# Designing a minibinder against Cmr5

The target is the CRISPR type III-B/RAMP module-associated protein Cmr5 from Kyrpidia.

Target sequence: MQTRQQQWARDVYEKIDRVEKRSREEQKDYGRICVSFPALLHASGLCQAVAFCQAKGSAPGREHFIQFLNDLADTVGVDHSWTVAREADLVQYMRLTQRVMQAATWYKRYAEAILKVQPGED

Starting minibinder: MKEFKTANLPPELFEIVKEKVKEEMKKLKEKNPDLSKSQLGLFSFTDKDGKEYYVTFVVKDGEVVLVAVETEDEILELTEEELKELN

The structures and binding effects described here are a model's predictions, and none has been measured.

## Along the binder's strands

What does Glu70Lys do on the binder's fourth strand? It is predicted to diminish binding sharply. Glu70 only grazes the target's Gln5, Trp106 and Arg109, and the mutant cannot be placed reliably. A positive charge near Arg109 may be unfavorable.

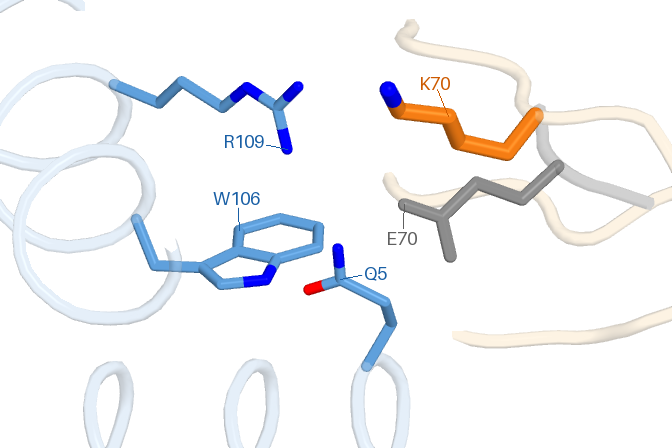
Glu70Lys is laid onto the earlier pose near Gln5, Trp106 and Arg109, with the old side chain gray, the new one orange and target residues blue. Each close-up shows one of several predicted models, with close polar atoms joined by dashes; some don't hold up in repeat predictions, and the text doesn't count them.

How does Lys60Glu fare on the third strand? It scores below the current lead, still the starting design. Lys60 forms a salt bridge with the target's Glu20, hydrogen-bonds to the backbone of Ile114, and rests against Ile114 and Lys116. The mutant's pose is uncertain, but glutamate would presumably repel Glu20 and could not donate that hydrogen bond.

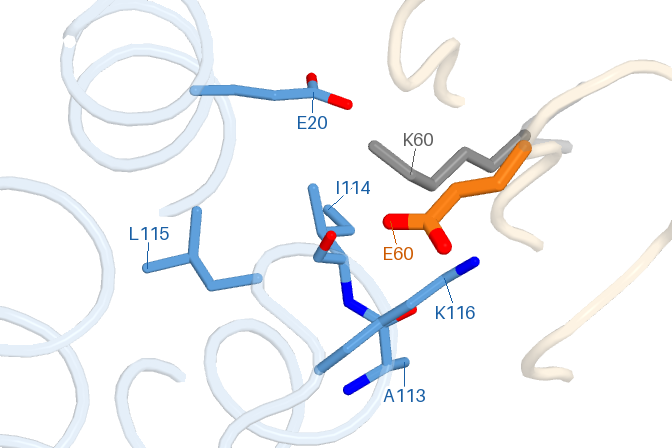
Lys60Glu is laid onto the earlier pose near the target's Glu20 and Ala113 through Lys116.

What follows from Leu40Val on the second strand? The complex is predicted to be strongly destabilized. Leu40 lies against Arg10 and Tyr13 on a target helix. No dependable pose emerges with valine, which may be too short to cover them.

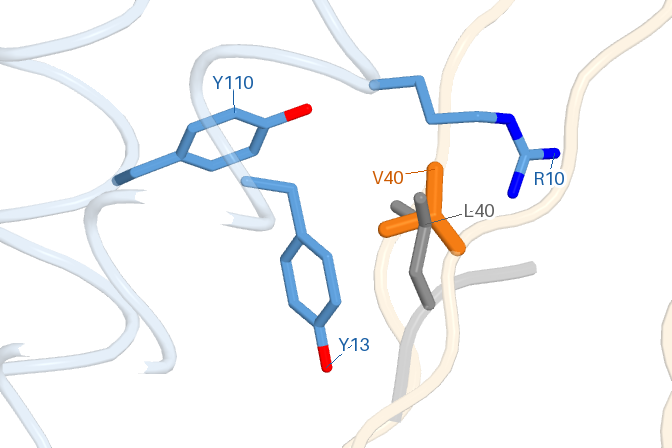
Leu40Val is shown with the target's Arg10, Tyr13 and Tyr110.

What about Val65Gln on the fourth strand? It is predicted to boost binding greatly and becomes the current lead. Like valine, glutamine contacts the target's Ala113, but its longer, polar side chain also hydrogen-bonds to Lys116 in a target loop. The binder's Leu66 gains contact with Ala113 too, so the benefit may combine a new polar link with closer packing.

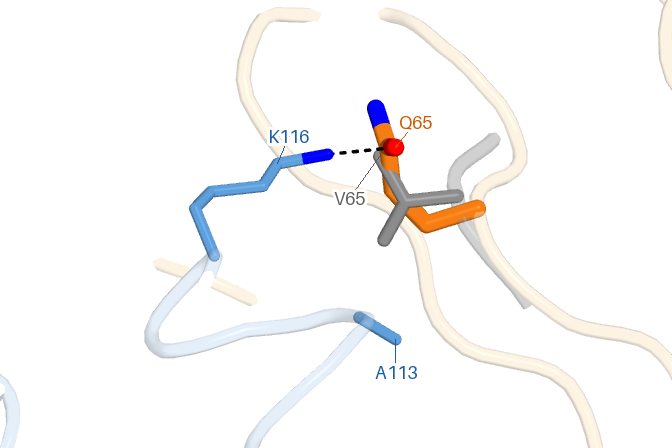
Val65Gln is shown with the target's Ala113 and Lys116.

Does Gln39Asn matter on the second strand? The mutant scores far below the current lead. Gln39 merely brushes the target's Tyr13, yet shortening it by one carbon leaves no reliable pose. So light a contact does not explain the loss.

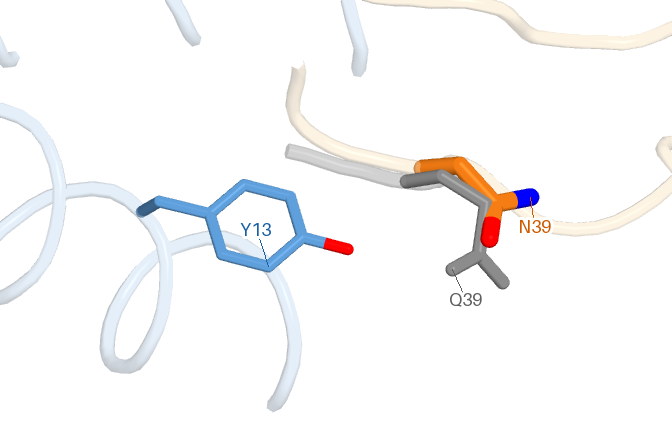
Gln39Asn is shown beside the target's Tyr13.

How does Phe4Tyr affect the first strand? It is predicted to destabilize the complex severely. In the current lead, Phe4 sits against the target's Thr105 and Trp106, whereas tyrosine only skims Gln5. The binder's Thr56 and Val67 gain contacts, but Gln65 loses its hydrogen bond and Leu66 leaves the target's Arg109 and Ala113. The added hydroxyl may fit poorly and shift the binder.

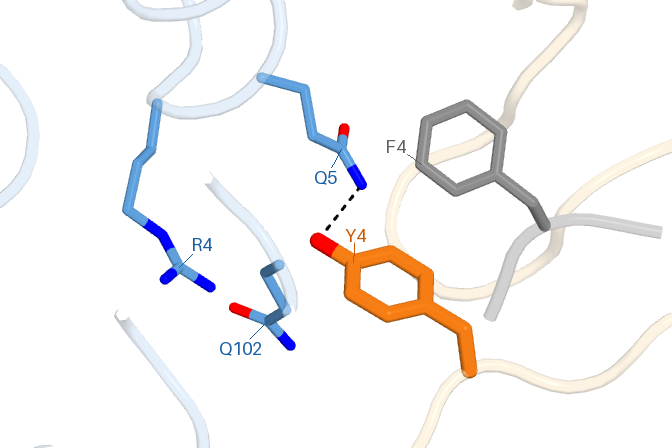
Phe4Tyr is shown with the target's Arg4, Gln5 and Gln102, with the old binder laid onto the new pose.

## The third strand and the target's Ile114

What happens with Lys60Ala? Predicted binding diminishes steeply, and the pose is uncertain. A methyl group cannot replace lysine's salt bridge to the target's Glu20 or its hydrogen bond to Ile114. Since alanine is uncharged, losing those links seems costly even without repulsion.

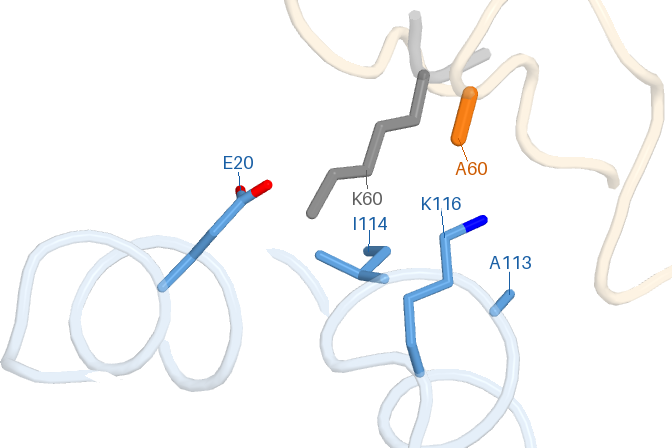
Lys60Ala is shown with the target's Glu20, Ala113, Ile114 and Lys116.

Is there an effect from Val58Ile? This mutant scores well below the current lead. Valine nestles against the target's Tyr110 and Ile114, and isoleucine keeps both while adding Tyr13 and Ala113. More contact need not mean a better fit: the extra carbon may crowd an already filled space.

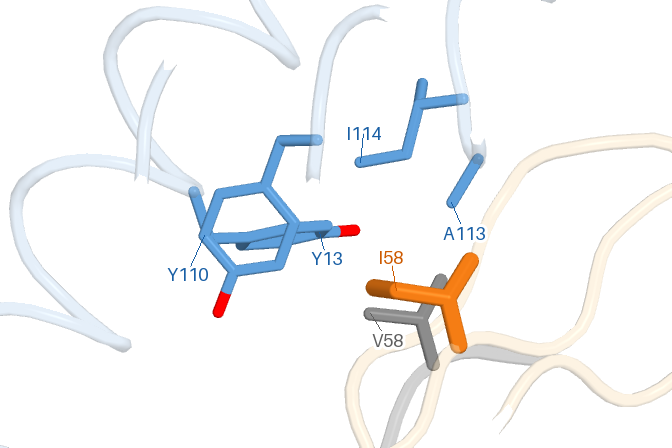
Val58Ile is shown with the target's Tyr13, Tyr110, Ala113 and Ile114.

And Lys60Pro? It is predicted to destabilize the complex greatly, with no trustworthy pose. Like glutamate and alanine, proline lacks the long, positive side chain that links to the target's Glu20 and Ile114. It may also distort the strand.

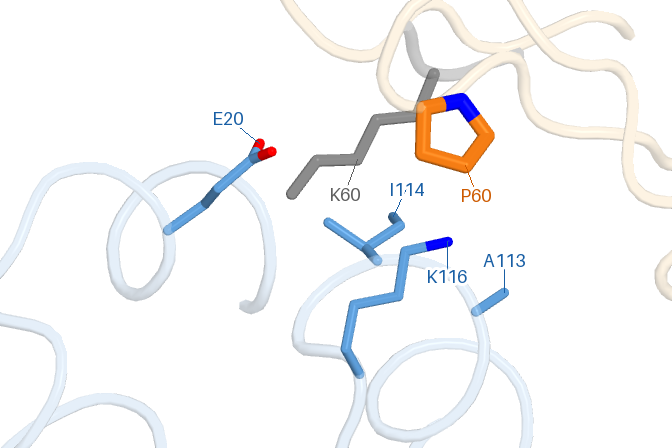
Lys60Pro is shown with the target's Glu20, Ala113, Ile114 and Lys116.

## Facing the target's N-terminal helix and Ala113

What does Glu70Tyr bring? It is predicted to diminish binding. In the current lead, Glu70 hydrogen-bonds to the target's Thr3 and also contacts Gln5. Tyrosine gives up Thr3 and lies against Gln5, Gln6 and Trp106. The binder's Thr56 and Val67 gain contacts while Lys60 and Leu66 lose some, suggesting a shift that does not repay the lost hydrogen bond.

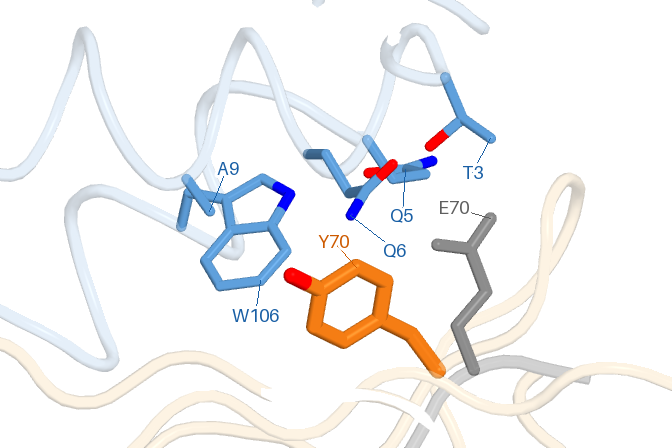
Glu70Tyr is shown with the target's Thr3, Gln5, Gln6, Ala9 and Trp106.

How does Leu40His compare? It is predicted to stabilize the complex and is carried forward alongside Gln65. Histidine retains leucine's contacts with the target's Arg10 and Tyr13, and also touches and hydrogen-bonds to Tyr110. The binder's Phe4 picks up the target's Gln102. A compact polar ring plausibly suits this site because it can both pack and pair with a tyrosine hydroxyl.

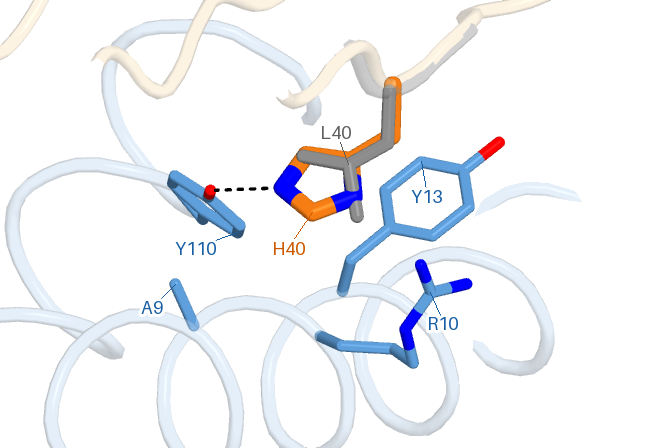
Leu40His is shown with the target's Ala9, Arg10, Tyr13 and Tyr110.

Where does Gln65Ile land? It scores far below the current lead and cannot be positioned with confidence. Glutamine touches the target's Ala113 and hydrogen-bonds to Lys116. Isoleucine, like the original valine, has a nonpolar side chain, which supports the idea that this hydrogen bond matters.

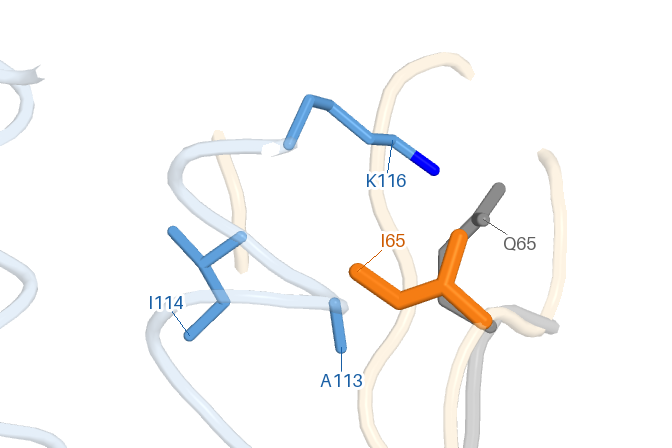
Gln65Ile is laid onto the earlier pose near the target's Ala113, Ile114 and Lys116.

## Around the target's Trp106 and Tyr110

What changes with Thr56Asp on the third strand? It scores about level with the current lead and is not kept. Threonine contacts the target's Trp106, while aspartate meets Gln6 and Ala9, and the binder's Leu42 loses Gln6. These exchanges appear to balance out.

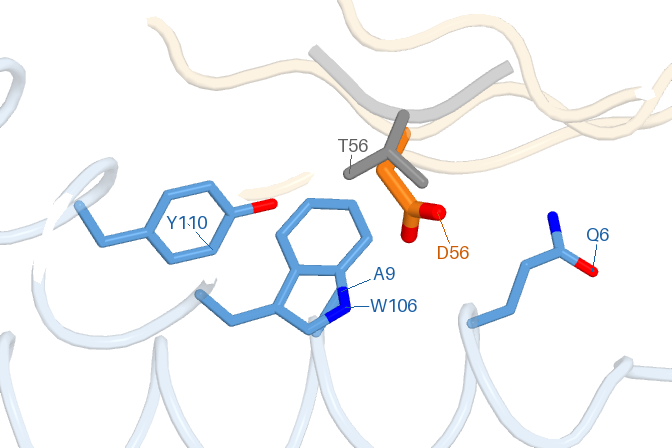
Thr56Asp is shown with the target's Gln6, Ala9, Trp106 and Tyr110.

What about Thr56Asn? It is predicted to diminish binding heavily, leaving the pose unresolved. Losing threonine's contact with the target's Trp106 is an insufficient explanation, since the similarly sized aspartate loses it at little cost. Charge or hydrogen-bonding pattern may distinguish them, but the contacts do not say.

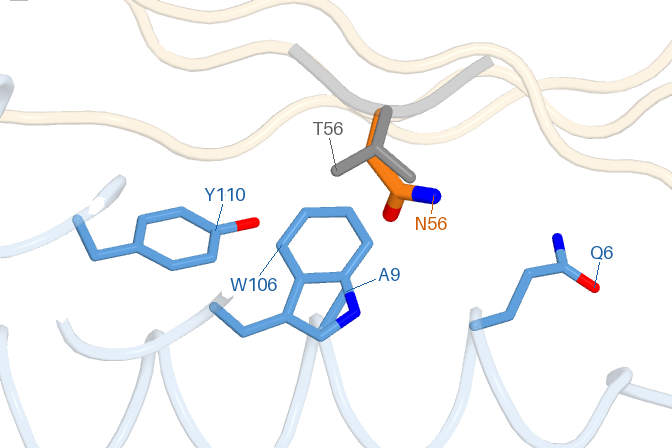
Thr56Asn is shown with the target's Gln6, Ala9, Trp106 and Tyr110.

How does Glu70Met turn out? Strong destabilization is predicted, without a reliable pose. Methionine has similar reach to glutamate but is a poor hydrogen-bond partner for the target's Thr3. Together with lysine and tyrosine, it suggests a preference for the carboxylate here.

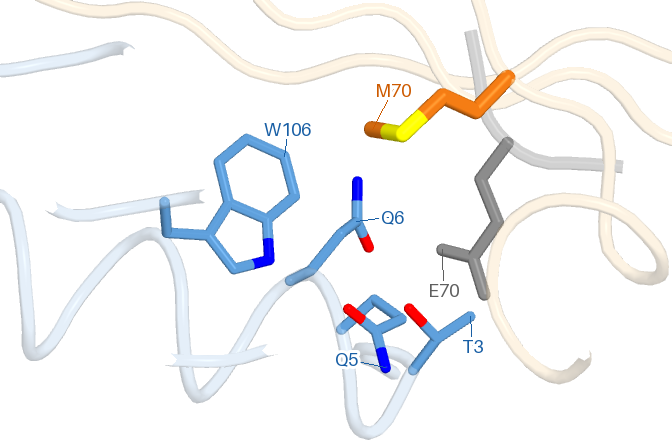
Glu70Met is laid onto the earlier pose near the target's Thr3, Gln5, Gln6 and Trp106.

What is the effect of His40Gly? The mutant scores far below the current lead, and its placement is uncertain. Glycine removes the ring that contacts the target's Arg10, Tyr13 and Tyr110, along with the hydrogen bond. It probably leaves a gap and may loosen the strand.

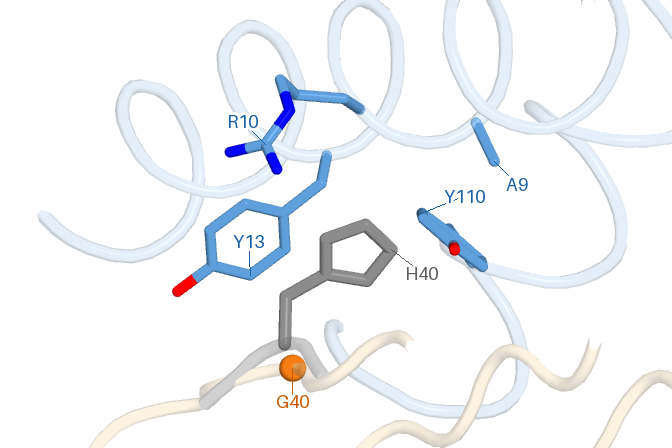
His40Gly is laid onto the earlier pose near the target's Ala9, Arg10, Tyr13 and Tyr110.

And His40Tyr? It is predicted to diminish binding greatly, again with no dependable pose. Tyrosine is aromatic and polar but longer than histidine, so it may not fit among the target's Arg10, Tyr13 and Tyr110. The site seems to favor the intermediate size of leucine and histidine.

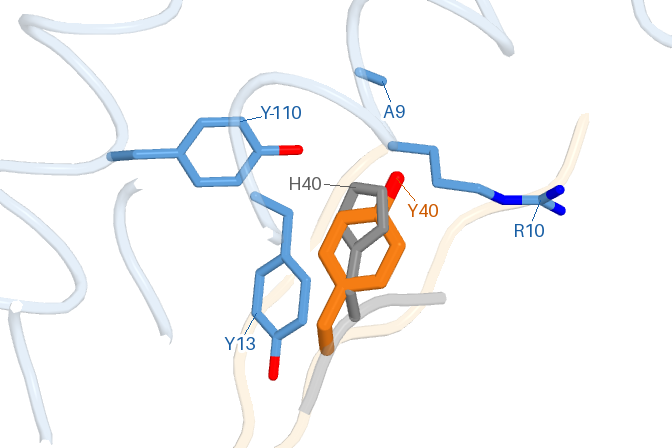
His40Tyr is shown with the target's Ala9, Arg10, Tyr13 and Tyr110.

What does Ala68Phe do on the fourth strand? It is predicted to boost binding and is kept. Alanine touches only the target's Trp106, while phenylalanine also reaches Arg109. An aromatic ring can pack well against both tryptophan and arginine, which apparently outweighs the binder's Thr56 losing Trp106 and Gln65 losing Ala113.

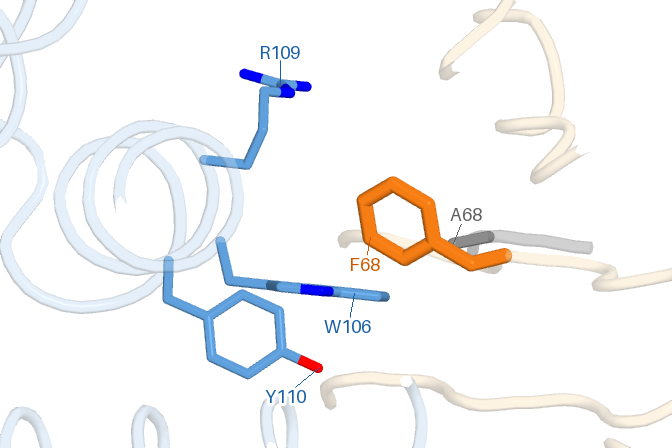
Ala68Phe is shown with the target's Trp106, Arg109 and Tyr110.

## What Cmr5 wants from a binder

The best design carries Leu40His/Val65Gln/Ala68Phe. It scores far above the starting design, and its interface is predicted with confidence.

Final sequence: MKEFKTANLPPELFEIVKEKVKEEMKKLKEKNPDLSKSQHGLFSFTDKDGKEYYVTFVVKDGEVQLVFVETEDEILELTEEELKELN

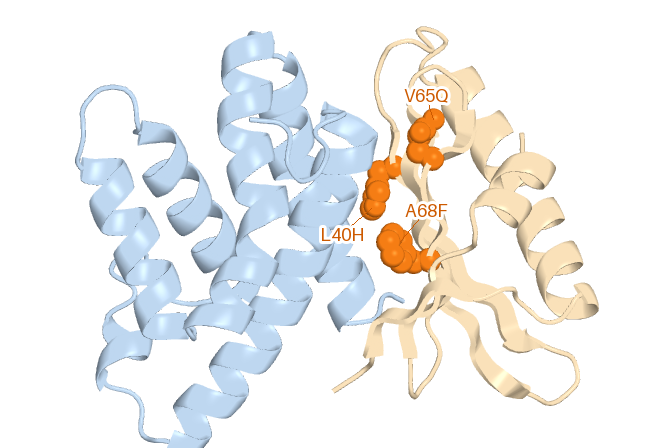
The final complex is shown with the target pale blue, the binder pale orange and the side chains that differ from the start as orange spheres.

The predictions favor well-sized side chains along the target's helices. On the binder, that means Phe4 and Phe68 against the target's Trp106, a compact Val58 against Tyr110 and Ile114, and a medium, polar ring at position 40 among Arg10, Tyr13 and Tyr110.

They also favor specific polar partners: the binder's positive Lys60 for the target's Glu20 and Ile114 backbone, Gln65 for Lys116, and Glu70 for Thr3. Binder position 56 accepts threonine or aspartate, and position 39 prefers glutamine to asparagine for unclear reasons.

The predictions argue against replacing those polar partners with nonpolar or oppositely charged residues, enlarging Phe4 or Val58, going much smaller or larger at position 40, and using asparagine at position 56.